Substitutions in an antibody Fv directed at a Bacteroidota phosphoribosylpyrophosphate synthetase

The surface that the binder covers runs from the edges of two strands and their adjoining loops to a helix and the C-terminal tail beyond it, mixing charged side chains with exposed backbone. It belongs to a phosphoribosylpyrophosphate synthetase from Bacteroidota, and the sequence used may be one domain of that protein. None of the antibodies described has been made or assayed, and all structures and effects on binding are predictions.

Target sequence: MTKRSYTSLSEAVNDLVKEGYKENFRSEIDFIKALHSGHTYKPEDLVITEIFRFEGMTNPADSTELFVIETKDGVRGTMVVSFGAKHSQNEDLIRRIEVNRNSF

Starting Fv: VH: QVQLQQPGAELVRPGASVKLSCKASGYTFTDFSINWFKQRPDQGLEWIGRILPYAGLTHYNQKFKDKAILTVDRSSSTAYMQLSSLTSEDSAVYYCTRRGGDPPLRFILHYWGQGTSVTVSS VL: DVVMTQTPLSLPVSLGDQASISCRSSQTLVDSSGNNWLHWYLQKPGQSPKLLIYKASNRASGVPDRFSGSGSGTDFTLKISRVEAEDLGVYFCSQSKDSQPTFGGGTKLEIK

Here is the predicted structure of the unmutated complex.
Amino acid sequence: MTKRSYTSLSEAVNDLVKEGYKENFRSEIDFIKALHSGHTYKPEDLVITEIFRFEGMTNPADSTELFVIETKDGVRGTMVVSFGAKHSQNEDLIRRIEVNRNSF
Amino acid sequence: QVQLQQPGAELVRPGASVKLSCKASGYTFTDFSINWFKQRPDQGLEWIGRILPYAGLTHYNQKFKDKAILTVDRSSSTAYMQLSSLTSEDSAVYYCTRRGGDPPLRFILHYWGQGTSVTVSS
Amino acid sequence: DVVMTQTPLSLPVSLGDQASISCRSSQTLVDSSGNNWLHWYLQKPGQSPKLLIYKASNRASGVPDRFSGSGSGTDFTLKISRVEAEDLGVYFCSQSKDSQPTFGGGTKLEIK
């Protein structure tokens, strides 16, 4: 098992792209969309294999999570989820995704 | 070492309710959905629904949405299914099950409880 | 719902015989990457189902070589090259292509 540690979101995303996590996922109302391919996924067809958290620079209560994702059909990518005083993405949909960390 | 423990049998009266348990061990309980199935004699398995323990979020087979309620107790790593208004048609073996954790099995039901036999006697 | 149809419903055999079980789905189970989301389980009396074959043709860990799966799309077959006493029980095919998993009605492998 290789542990990863990142100081910034951009560092993490860049490293994961180099490792083959090239898709960018976004949570929509009823599905999760792969932005590069245009494919849509139900939460049960994804797993989260790692989660990285980053605090907001201006307001520490603002945080960003980076989910490392593998799909049932073998696509690898990431999804950025931001938390803040006024906004949250569709948390109910994201909360349906299983977390299943890689074991080696 | 992933284990799902279910009680072996429940004898209940028509019209009553029963709450079936599925105690998980050997993994992080909040990470994986627990799926529930019904199996009557001479019939295949029917999917009732699933619950992801992290947020208690459920997804039901429409056929069972007025019959079954799925819940969890995170502190005891236990999933529950309550069946209500029991009739003889509810007499069956009920299984809890989880997907595999290894990459080849991640989207495939692999770990099964031993099942609880529910008998609704008149 | 994806309907899974198994034949035969009962398969009497002598020990050492070859056995063949068919499963057909009402919808294609192959995804865009070529994976067939069809699985085979064995349920012995008084036990829960145990995974034998996943994704049509891959044996689960500890499953003997005499079990093999084949097929694609909507038509799938499980073969047992030489039936042993420990193989007796009910075989189910199952699909996980759809969000609602479904199972076939089962095939009982039993001694003649």

Numbering is sequential along each chain and follows no antibody scheme. Binder residues are marked heavy-chain or light-chain, and their contact partners belong to the target. Each variant is made from and compared with the reference, the best design so far, which is initially the starting Fv.

The first variant changes light-chain serine 96 to tyrosine and serine 99 to proline, and predicted binding is much weaker. In the reference, light-chain Ser96 hydrogen-bonds through its backbone to Lys72, and light-chain Ser99 bonds to Glu44. The variant cannot be placed reliably on the target. Added bulk or the rigidity of proline may disturb CDR-L3.

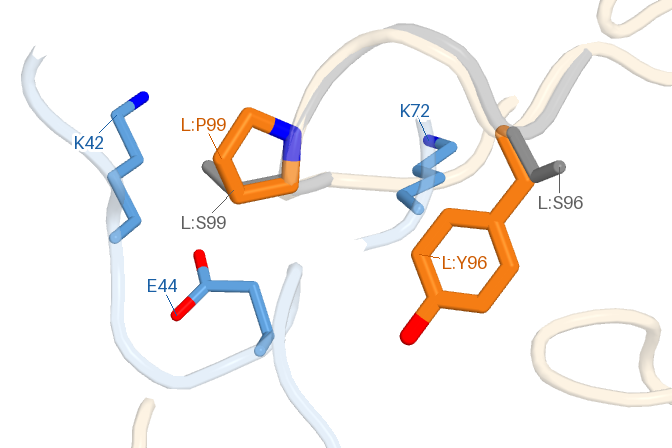
Light-chain serine 96 to tyrosine and serine 99 to proline, overlaid on the reference pose near Lys42, Glu44 and Lys72, with old side chains gray, new ones orange and target residues blue. In every panel, a dashed line is a polar contact in that particular model; the description keeps to bonds found in a majority of the models.

Changing heavy-chain arginine 50 to histidine and arginine 99 to glutamate has a strongly negative predicted effect. Heavy-chain Arg50 grazes Glu44 in the reference, while heavy-chain Arg99 bonds to its backbone. No dependable pose emerges, plausibly because two positive charges are removed and a negative one added beside an acidic residue.

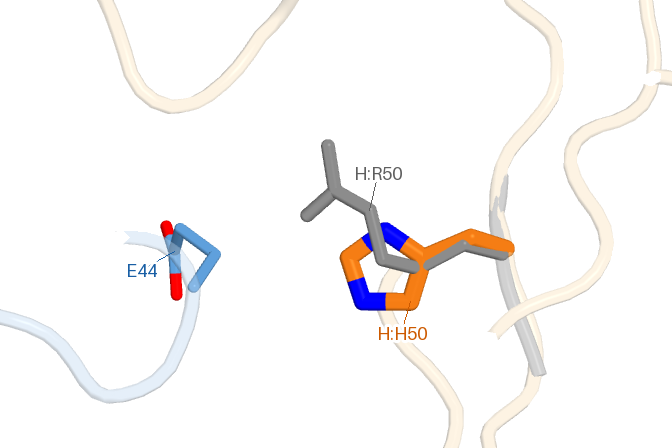
Heavy-chain arginine 50 to histidine, overlaid on the reference pose beside Glu44.

With heavy-chain alanine 55 to glutamate and light-chain tryptophan 37 to glutamine, predicted affinity is far lower. The alanine rests against Arg95 and the framework tryptophan against Lys72, while the variant's pose is uncertain. Both substitutions put polar groups where nonpolar surfaces may have supported the long stems of basic side chains.

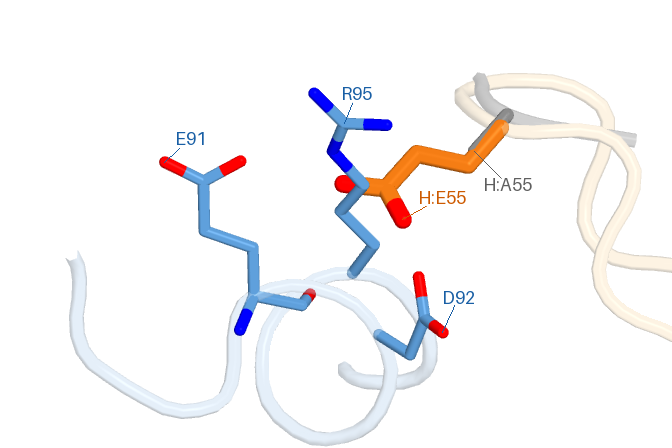
Heavy-chain alanine 55 to glutamate, overlaid on the reference pose near Glu91, Asp92 and Arg95.

Heavy-chain serine 33 to lysine leaves predicted binding essentially unchanged, and the reference is retained. The lysine keeps the serine's backbone hydrogen bond to Glu98 but exchanges the side-chain bond to that residue for one to the Arg96 backbone. Heavy-chain Arg106 also loses its bond to the Asn100 backbone. Gains and losses appear to cancel.

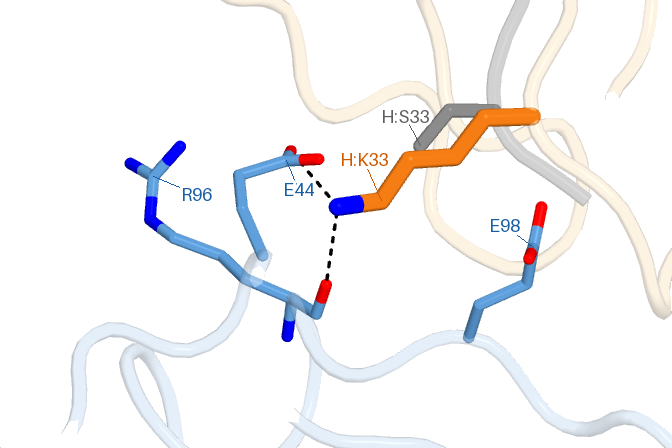
Heavy-chain serine 33 to lysine, with Glu44, Arg96 and Glu98.

A variant with heavy-chain phenylalanine 107 to tyrosine is expected to be a much weaker binder. The phenylalanine, in CDR-H3, nestles among Asp45, Leu46, Val47, Thr71 and Lys72, whereas the tyrosine variant has no well-defined placement. Since only a hydroxyl is added, the site probably lacks either room or a bonding partner for it.

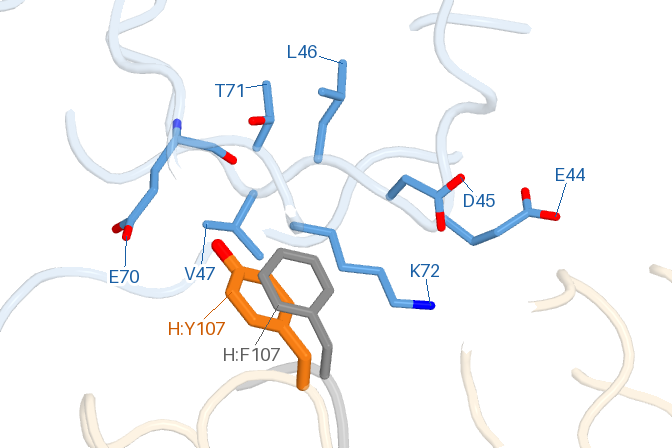
Heavy-chain phenylalanine 107 to tyrosine, overlaid on the reference pose among Glu44 to Val47 and Glu70 to Lys72.

When heavy-chain serine 33 to tyrosine accompanies phenylalanine 107 to tyrosine in the same chain, predicted binding is weaker than in the reference. The serine's hydroxyl, which bonds to Glu98, is removed, the aromatic site is altered as before, and the pose is again unresolved. Contacts do not explain why the loss is milder than with heavy-chain Tyr107 alone.

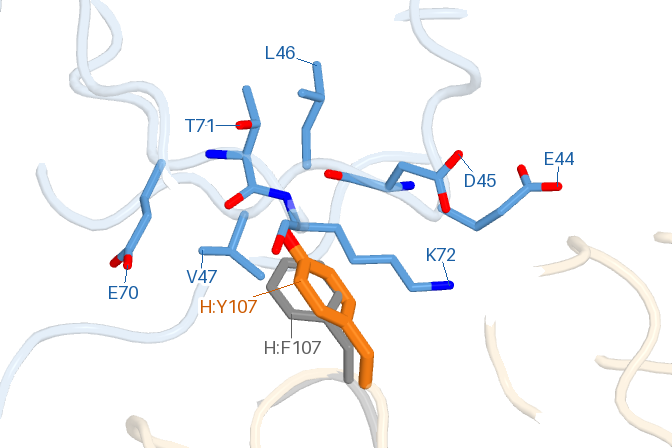
Heavy-chain phenylalanine 107 to tyrosine in the double variant, overlaid on the reference pose among Glu44 to Val47 and Glu70 to Lys72.

For heavy-chain phenylalanine 32 to leucine with light-chain serine 96 to glycine, the predicted effect is positive, and this variant becomes the reference. The leucine lies against Glu98 where the phenylalanine met Asn100, and the glycine preserves the backbone bond to Lys72. Heavy-chain Asp102 gains a hydrogen bond to Asn100, while heavy-chain Arg106 leaves Asn100 and Asn102 for Val47. The smaller residues may let the loops settle differently, but neither can be credited alone.

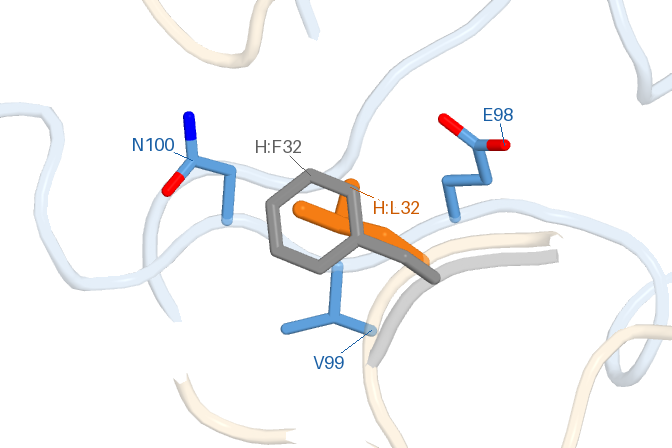
Heavy-chain phenylalanine 32 to leucine, with Glu98, Val99 and Asn100.

Predicted affinity is about the same after heavy-chain aspartate 102 to glycine and light-chain glycine 96 to serine, so neither is kept. The aspartate's bond to Asn100 and close contact with Ser103 give way to glancing contacts along the tail, and the Lys72 bond persists. New bonds from heavy-chain Arg98 and Gly101 to the Phe104 backbone may compensate, as may contact between heavy-chain Leu32 and Asn100.

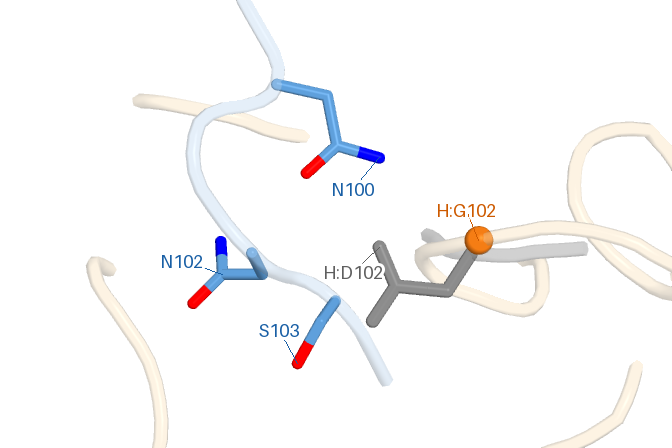
Heavy-chain aspartate 102 to glycine, with Asn100, Asn102 and Ser103.

Heavy-chain tyrosine 54 to arginine gives stronger predicted binding and is carried forward. The tyrosine simply leans on Arg95. The arginine keeps that contact, bonds to Arg95 through its own backbone, and reaches the backbones of Arg95 and Ile97 with its side chain. Carbonyls left free at the end of a helix suit a guanidinium group, which may explain the gain despite the like charges. Nearby, heavy-chain Gly100 replaces heavy-chain Asp102 in bonding to Asn100, and heavy-chain Arg106 returns from Val47 to Asn102.

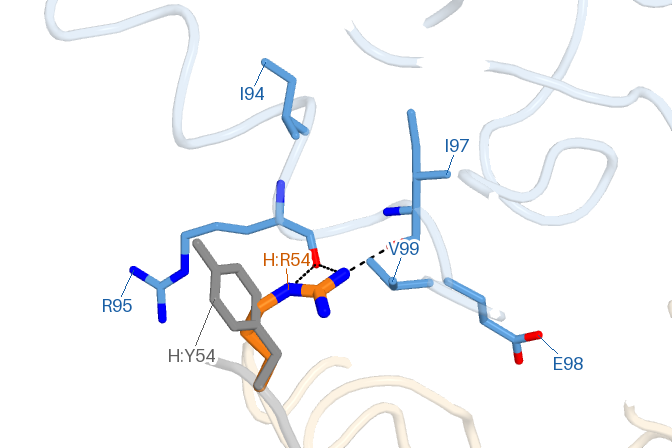
Heavy-chain tyrosine 54 to arginine, with Ile94, Arg95, Ile97, Glu98 and Val99.

The predicted effect of heavy-chain arginine 99 to leucine is large and negative. In the current reference this arginine links the Glu44 backbone to Glu98, with which it forms a salt bridge. Leucine can make neither interaction, and no trustworthy pose is found. Together with the earlier glutamate variant, this suggests a need for a positive hydrogen-bond donor here.

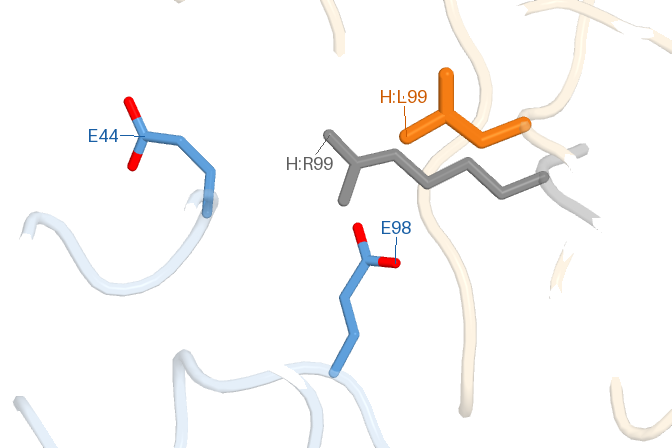
Heavy-chain arginine 99 to leucine, with Glu44 and Glu98.

Combining heavy-chain serine 33 to alanine with leucine 57 to tyrosine yields what is expected to be a far weaker binder, of uncertain placement. Alanine lacks the hydroxyl that bonds to Glu98, and tyrosine may crowd Arg96, against which the leucine sits. Lysine was tolerated at heavy-chain position 33, so serine itself seems dispensable, though a polar side chain may matter.

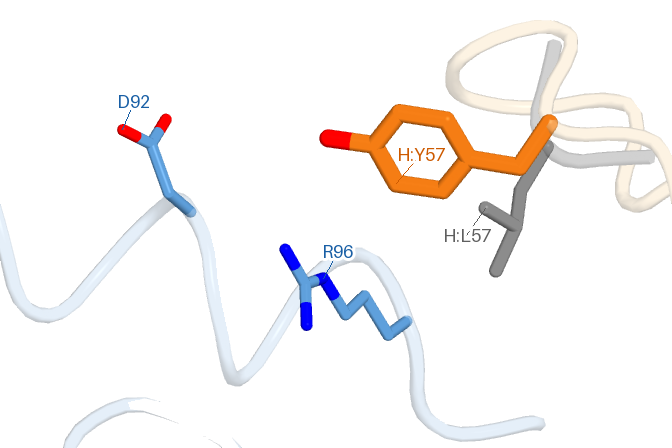
Heavy-chain leucine 57 to tyrosine, overlaid on the reference pose near Asp92 and Arg96.

Predicted affinity is much lower for heavy-chain arginine 106 to isoleucine with light-chain serine 32 to glycine. The arginine forms a salt bridge with Glu70 and bonds to Asn102 and the Asn100 backbone, while the serine only brushes Asp73. The variant's contacts cannot be established. Losing the arginine's polar network is the likelier cause, although it is not isolated.

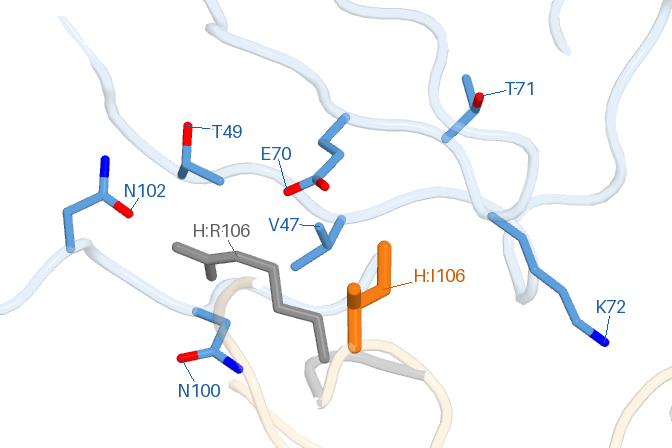
Heavy-chain arginine 106 to isoleucine, overlaid on the reference pose among Val47, Thr49, Glu70 to Lys72, Asn100 and Asn102.

Heavy-chain leucine 52 to phenylalanine, paired with light-chain serine 99 to tyrosine, makes predicted binding far weaker. The leucine rests on Arg96, and the serine by now only skims Lys42 and Glu44. Either aromatic ring might be too large, but without a reliable pose this remains conjecture.

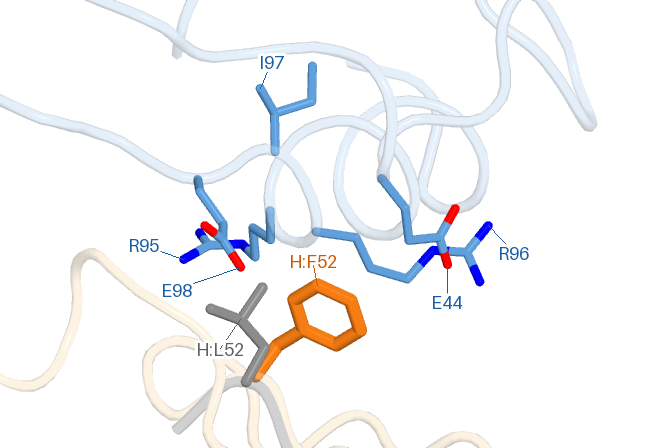
Heavy-chain leucine 52 to phenylalanine, with Glu44 and Arg95 to Glu98.

With heavy-chain leucine 32 to isoleucine and alanine 55 to valine, predicted affinity is higher, and both substitutions enter the reference. The isoleucine keeps the leucine's contact with Asn100 but not with Glu98, and the valine, like the alanine, meets Arg95. Heavy-chain Asp102 gains a bond to Ser103, while heavy-chain Arg54 loses the one made by its own backbone. The branched side chains may fit more snugly, though the contacts offer no clear explanation.

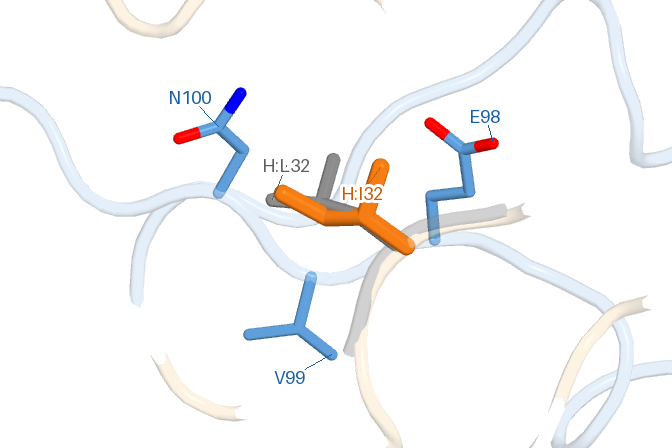
Heavy-chain leucine 32 to isoleucine, with Glu98, Val99 and Asn100.

Heavy-chain arginine 98 to glutamine together with light-chain serine 32 to methionine has a strongly negative predicted effect, and the pose becomes indeterminate. The original residues make only marginal contact with Asn100 and Asp73, respectively, which does not account for the loss. An indirect role in shaping the loops is possible.

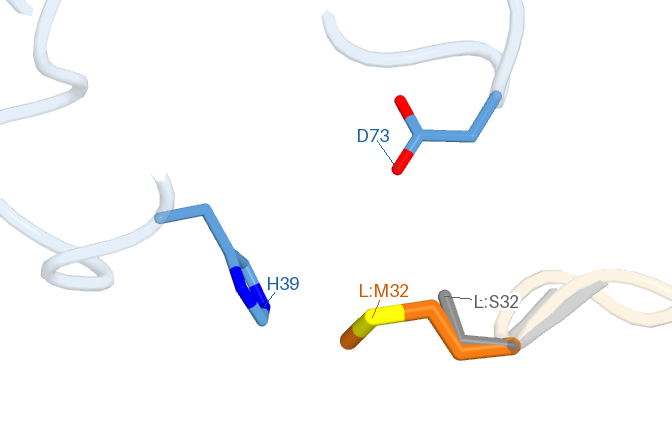
Light-chain serine 32 to methionine, overlaid on the reference pose near His39 and Asp73.

Heavy-chain isoleucine 32 to tyrosine makes little difference to predicted binding and is not adopted. The tyrosine keeps the contact with Asn100, adds a hydrogen bond to it and reaches Glu98, while heavy-chain Asp31 regains a salt bridge with Arg101. These gains seem offset in CDR-H3, where heavy-chain Gly100, Asp102 and Arg106 lose bonds to Asn100, Ser103 and Asn102, respectively.

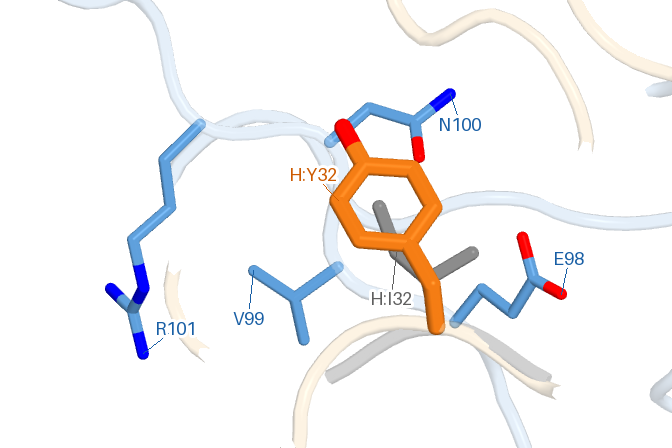
Heavy-chain isoleucine 32 to tyrosine, with Glu98 to Arg101.

The best design overall therefore carries heavy-chain Ile32, Arg54 and Val55 and light-chain Gly96. Its interface is modelled with confidence, and it is expected to be a much stronger binder than the starting Fv.

Final Fv: VH: QVQLQQPGAELVRPGASVKLSCKASGYTFTDISINWFKQRPDQGLEWIGRILPRVGLTHYNQKFKDKAILTVDRSSSTAYMQLSSLTSEDSAVYYCTRRGGDPPLRFILHYWGQGTSVTVSS VL: DVVMTQTPLSLPVSLGDQASISCRSSQTLVDSSGNNWLHWYLQKPGQSPKLLIYKASNRASGVPDRFSGSGSGTDFTLKISRVEAEDLGVYFCSQGKDSQPTFGGGTKLEIK

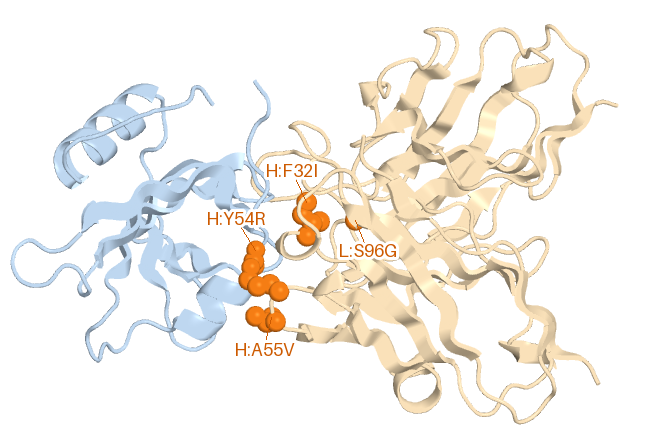
The final complex, with the target pale blue, the binder pale orange and side chains that differ from the start as orange spheres.

For this target, the predictions favor arginines that meet acidic groups and exposed backbone: heavy-chain Arg99 between Glu44 and Glu98, heavy-chain Arg54 at the helix end and, on evidence from paired substitutions, heavy-chain Arg106 at Glu70 and Arg50 at Glu44. They favor phenylalanine at heavy-chain position 107, against the strand edges. Around Arg95 and Arg96 they point to modest aliphatic residues at heavy-chain positions 52, 55 and 57, and at Lys72 to light-chain Trp37 and backbone bonds from CDR-L3, with a small residue at light-chain position 96. Heavy-chain position 32 accepts aliphatic or aromatic side chains, and position 33 accepts serine or lysine. They argue against removing the interfacial arginines, adding a hydroxyl at heavy-chain position 107 and, more tentatively, introducing aromatic bulk beside Arg96 or in CDR-L3.